We started from a 116-residue nanobody that sat against the strands and adjoining loops of a bacterial target, the UPF0235 protein COX92_01455. All structures were generated by a model, and the effects on binding were predicted from them, not measured.

The target sequence was: MKIFVRVKPKAKEEKVEKIDDINFNVQVRALPEKGKANRAVIRALADYFNIGQSNIQIVSGSKSKLKIIEITKR

The starting binder was: QVQLVESGGGLVQPRGSLRLSCAASGFTGTFYQESWYRQAPGKEREMVSTIYIEYGLINYSDSVKGRFTISRDNAKNTVYLHMNSLKPEDTAVYYCNAWNDDIDPWGQGTQVTVSS

Residues were numbered sequentially along each chain, not by an antibody scheme. The binder's CDR2 lay across target Phe4, Asn23, Leu66 and Ile68, while CDR3 met target Arg6, Lys65 and Leu66. CDR1 also reached Arg6, and framework residues Tyr37 and Met47 rested on target Asp20.

The first mutant, with p.Leu57Ile and p.Trp99Phe, was predicted to bind more avidly than the starting design and became the baseline. In CDR2, Ile57 still touched target Phe4, and in CDR3, the smaller Phe99 ring still covered target Arg6, Lys65 and Leu66. Binder Gln33 gained hydrogen bonds to target Arg6 and Asn23, though binder Asp104 lost its salt bridge to Arg6. Neither substitution could be credited alone.

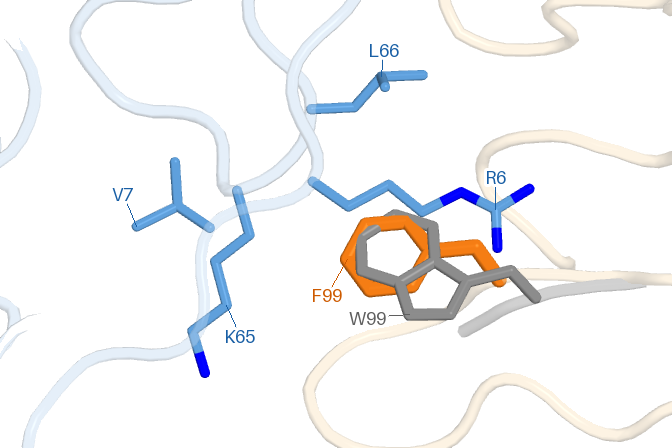
Here is p.Trp99Phe, old side chain gray and new orange, with target Arg6, Val7, Lys65 and Leu66 in blue. Each close-up shows one of several predicted models, with close polar atoms joined by dashes; the text follows the consensus of the predictions, so the two can differ.

Our model estimated that p.Tyr32Asp, in CDR1, greatly diminished binding. The tyrosine had leaned on target Leu66, and the mutant could not be placed reliably. A small, charged carboxylate was probably a poor neighbour for that leucine.

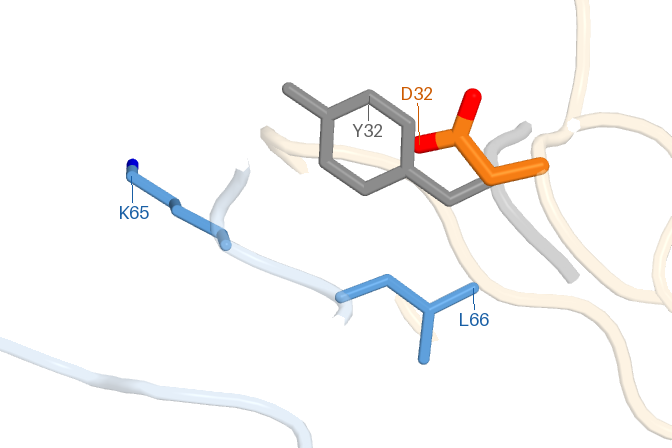
The substitution p.Tyr32Asp is shown beside target Lys65 and Leu66.

The p.Asp101Glu mutant, in CDR3, was expected to bind about on par with the baseline and was not kept. The longer acid still lay against target Lys65 but gave up the salt bridge, suggesting that this ion pair was dispensable here.

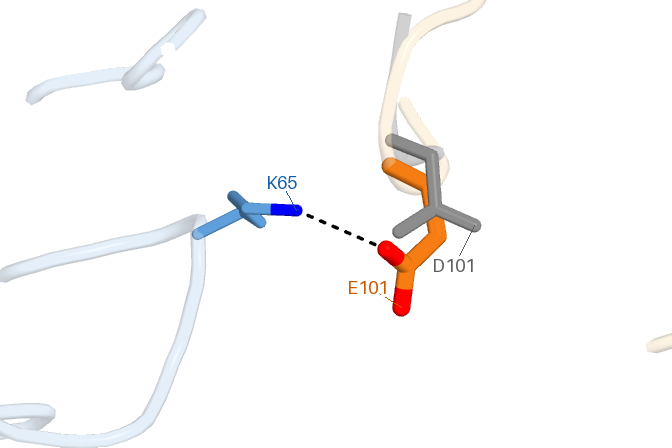
This is p.Asp101Glu next to target Lys65.

Our model suggested that p.Asn100Thr enhanced recognition of the target, and it joined the baseline. Neither side chain at this CDR3 position touched the target consistently, but binder Tyr32, Tyr52 and Asn59 picked up contacts with target Lys65, Leu66 and Ile22, respectively. Branched threonine may have acted indirectly, by shaping the loop.

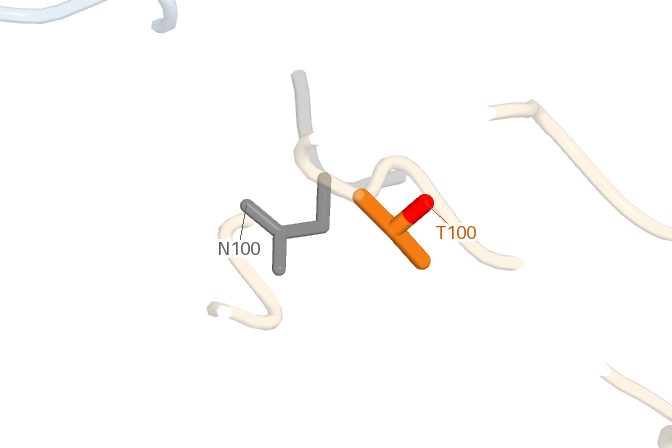
Here p.Asn100Thr appears with no target residue near enough to draw.

With p.Tyr52His and p.Asp104Thr, the predicted grip loosened sharply, so the baseline stood. In CDR2, Tyr52 had touched target Phe4 and Leu66 and hydrogen-bonded to target Asn23; histidine retained only Phe4. In CDR3, the baseline's Asp104 formed salt bridges with target Arg6 and Lys8, whereas neutral threonine merely grazed Arg6. Either loss could have mattered.

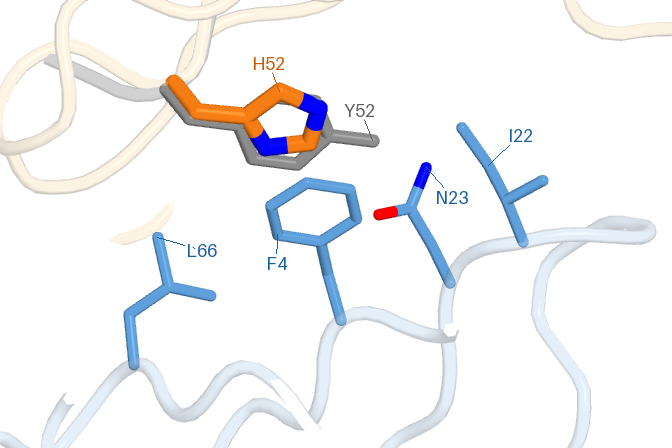
This view shows p.Tyr52His among target Phe4, Ile22, Asn23 and Leu66.

Following p.Tyr55Leu, in CDR2, computed binding was reduced. Leucine kept the contacts with target Leu66 and Ile68 and traded target Ser60 for Phe4, but the hydrogen bonds to the target backbone at Gly61 and Leu66 disappeared. Hydrophobic contact alone apparently could not replace them, and Tyr55 stayed.

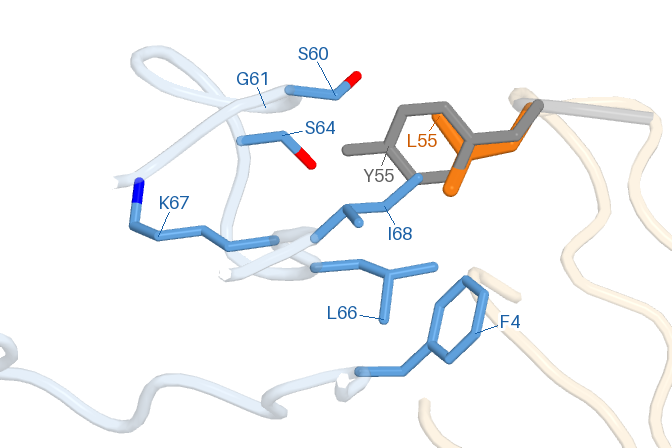
Target Phe4, Ser60, Gly61, Leu66 and Ile68 are among the residues around p.Tyr55Leu.

The binder with p.Asn97Ile and p.Phe99Thr was expected to bind far less avidly than the baseline. In CDR3, Asn97 had hydrogen-bonded to target Arg6, while Phe99 covered that arginine and target Lys65 and Leu66. No trustworthy pose emerged, perhaps because Arg6 lost its amide partner and its aromatic cover at once.

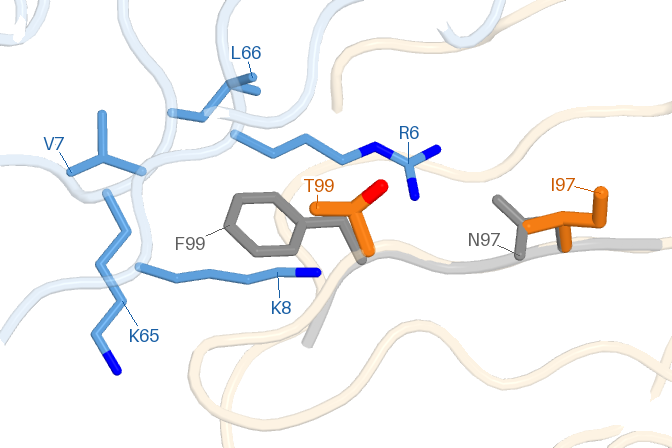
Here p.Asn97Ile and p.Phe99Thr are laid onto the earlier pose, near target Arg6, Lys65 and Leu66.

For p.Gln33Leu, in CDR1, our model estimated diminished binding. Glutamine had hydrogen-bonded to target Arg6 and Asn23, whereas leucine simply rested against target Arg6 and Leu66. This spot seemed to prefer an amide, which can both donate and accept hydrogen bonds, and Gln33 remained.

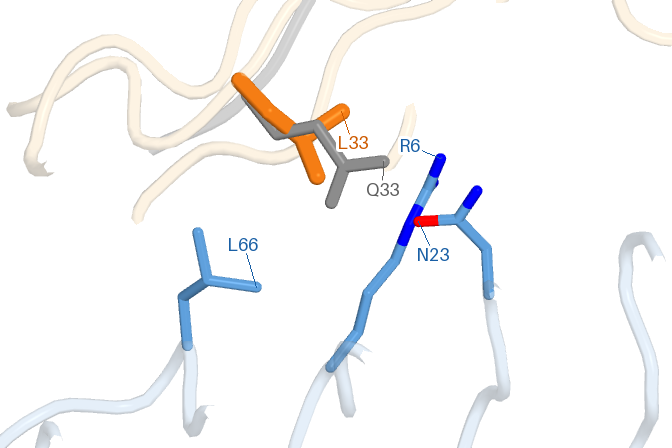
The substitution p.Gln33Leu appears with target Arg6, Asn23 and Leu66.

The mutant combining p.Phe99Tyr and p.Asp101Trp was predicted to show much weaker binding than the baseline. Binder Tyr99 kept the ring's contacts and added hydrogen bonds to the target backbone at Val7 and Lys65. Binder Trp101 lay against Lys65 without the aspartate's salt bridge or backbone hydrogen bond. Its bulk or the buried hydroxyl may have been costly, but the two effects could not be separated.

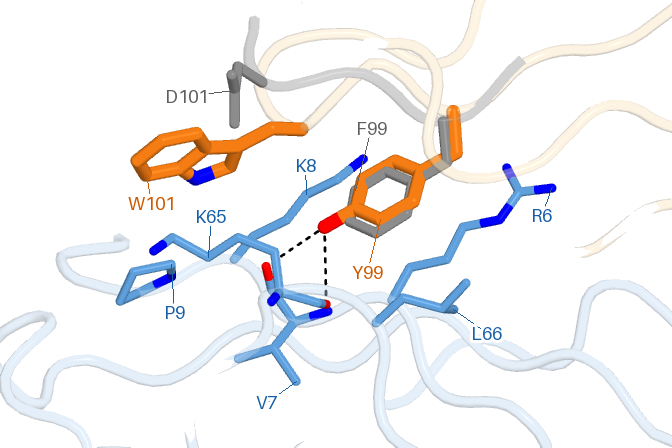
These are p.Phe99Tyr and p.Asp101Trp, near target Arg6, Val7, Lys65 and Leu66.

Our model suggested that p.Tyr52Trp with p.Asp101Glu severely hindered recognition. Binder Trp52 held on to target Phe4 and Asn23 but exchanged target Leu66 for Ile22. The salt bridges from binder positions 101 and 104 to target Lys65 and Arg6 were also lost. Since p.Asp101Glu alone had been roughly neutral, albeit on an earlier baseline, the larger ring was the likelier cause.

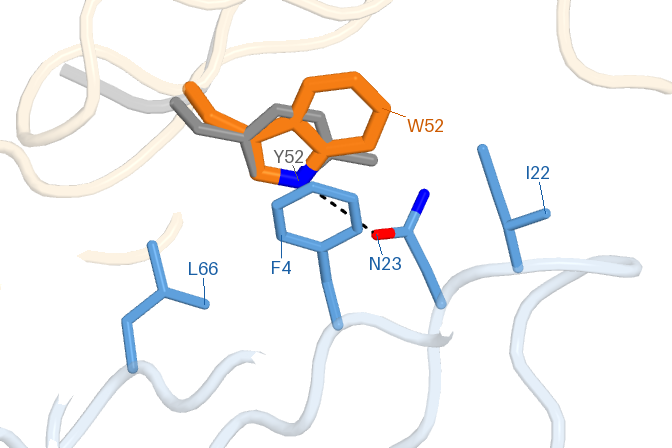
Here is p.Tyr52Trp with target Phe4, Ile22, Asn23 and Leu66.

The modelled grip of the p.Phe99Pro mutant loosened drastically. Where phenylalanine had covered target Arg6, Lys65 and Leu66, the model now settled on no convincing arrangement. Proline removed the aromatic surface and may also have distorted CDR3.

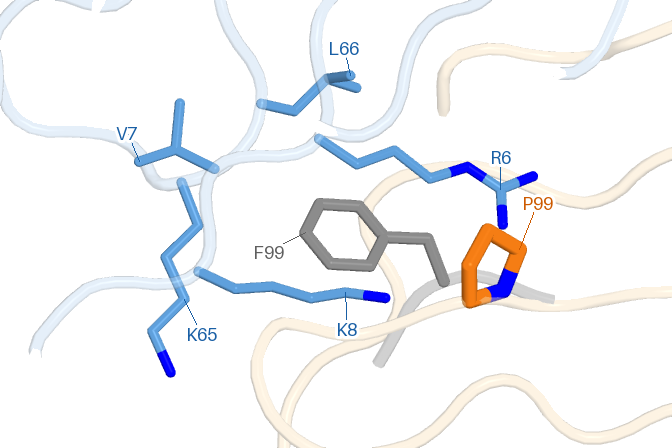
This overlay places p.Phe99Pro on the earlier pose, by target Arg6, Lys65 and Leu66.

Following p.Asn59Tyr, predicted binding was essentially unaltered, and the baseline kept its asparagine. Both side chains touched only target Ile22, so the ring found no new partner at this end of CDR2.

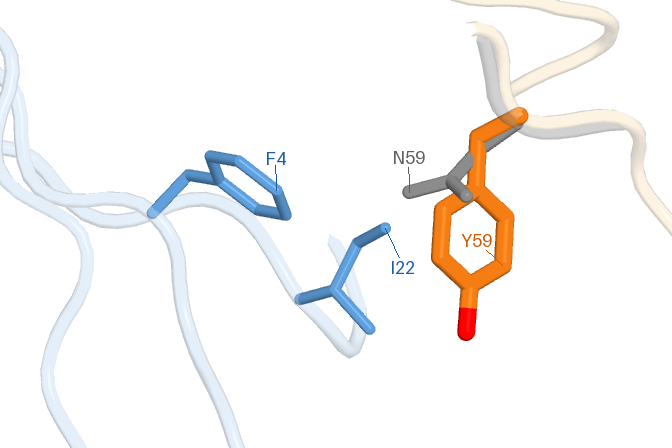
The substitution p.Asn59Tyr is drawn with target Phe4 and Ile22.

The binder with p.Asp104Gly was predicted to bind less avidly than the baseline. Glycine gave up the salt bridges to target Arg6 and Lys8, and binder Asp101 lost its own to target Lys65. Binder Ile103 gained contacts with target Lys8 and Asn25, but these apparently did not make up for the missing charge.

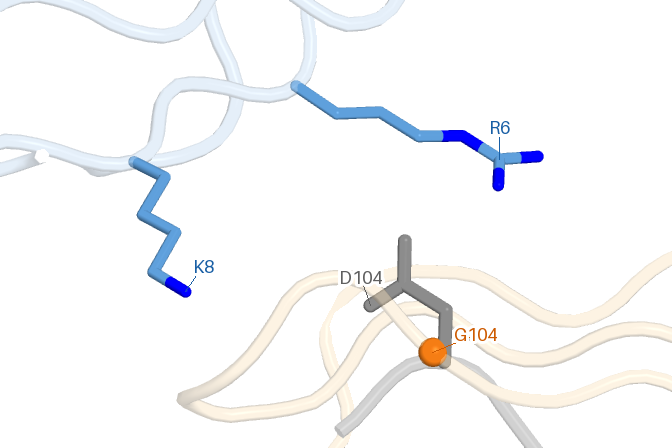
This is p.Asp104Gly beside target Arg6 and Lys8.

Our model estimated that p.Tyr32Leu together with p.Phe99Trp diminished binding. Binder Leu32 reached target Leu66 but no longer Lys65, while the restored Trp99 touched the same residues as phenylalanine. The result fitted a preference for the smaller ring at 99, although neither substitution was tested alone.

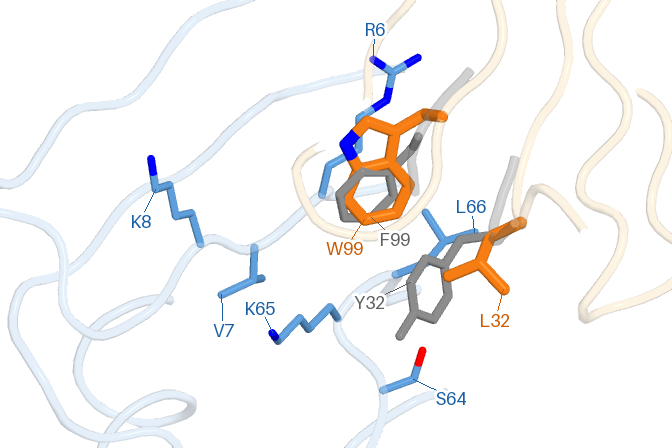
Here are p.Tyr32Leu and p.Phe99Trp, near target Arg6, Lys65 and Leu66.

With p.Glu54Ala and p.Ile57Ala, both in CDR2, the computed grip loosened greatly. Glu54 had hydrogen-bonded to target Ser64 and Ile57 had touched target Phe4, but neither alanine held a lasting contact, presumably being too short. Binder Gln33 also lost its hydrogen bonds, so the disturbance spread beyond the loop.

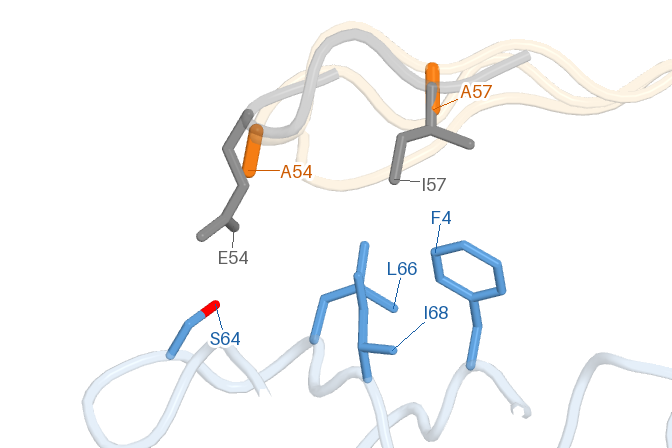
This view shows p.Glu54Ala and p.Ile57Ala with target Phe4, Ser64, Leu66 and Ile68.

Following p.Tyr52Pro, predicted binding was heavily reduced. Proline only brushed target Leu66, abandoning the tyrosine's contacts with target Phe4 and Asn23. In the framework, binder Tyr37 lost its hydrogen bond to target Asp20 and binder Glu44 approached the like-charged target Asp21, suggesting that the whole nanobody had shifted.

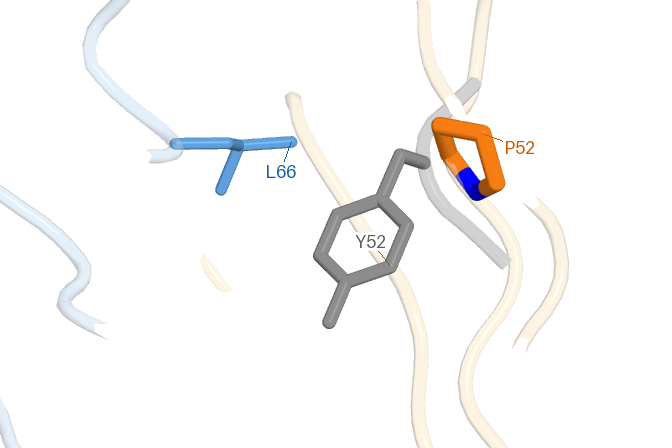
Here is p.Tyr52Pro near target Leu66, with the old binder laid onto the new pose.

The best design therefore carried p.Leu57Ile, p.Trp99Phe and p.Asn100Thr. It was predicted to bind far better than the starting design, and its interface was modelled with confidence.

Its sequence was: QVQLVESGGGLVQPRGSLRLSCAASGFTGTFYQESWYRQAPGKEREMVSTIYIEYGIINYSDSVKGRFTISRDNAKNTVYLHMNSLKPEDTAVYYCNAFTDDIDPWGQGTQVTVSS

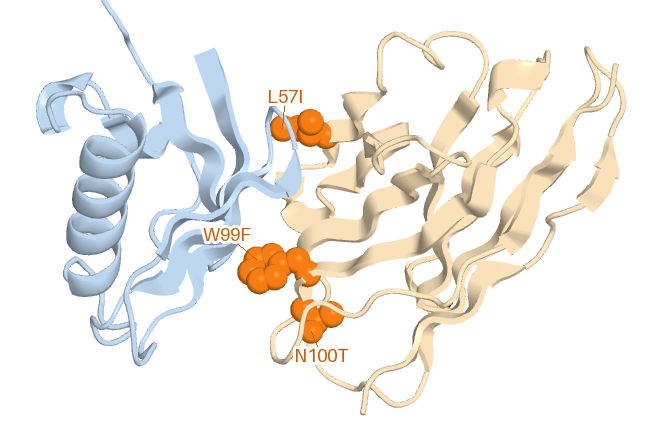
The whole final complex shows the target in pale blue, the binder in pale orange and the side chains changed from the start as orange spheres.

So what did this target want from a binder? Around target Arg6, Lys8, Lys65 and Leu66, the predictions favored aromatic rings with polar partners alongside. On the binder, that meant Phe99 and Tyr32 for packing, Gln33 and probably Asn97 for hydrogen bonds, and acidic Asp104 for charge pairing, with Thr100 apparently helping indirectly. In CDR2, they favored tyrosines that both packed and hydrogen-bonded, Tyr52 to target Asn23 and Tyr55 to the target backbone. Binder Glu54 and Ile57 mattered at least as a pair, while position 59 accepted tyrosine and position 101, changed alone, accepted either acid.

The predictions disfavored proline at binder positions 52 and 99, aspartate at 32, leucine in place of the hydrogen-bonding side chains at 33 and 55, and removal of the acid at 104. On the less certain evidence of paired substitutions, they also disfavored other rings at 52 and 99, and tryptophan at 101.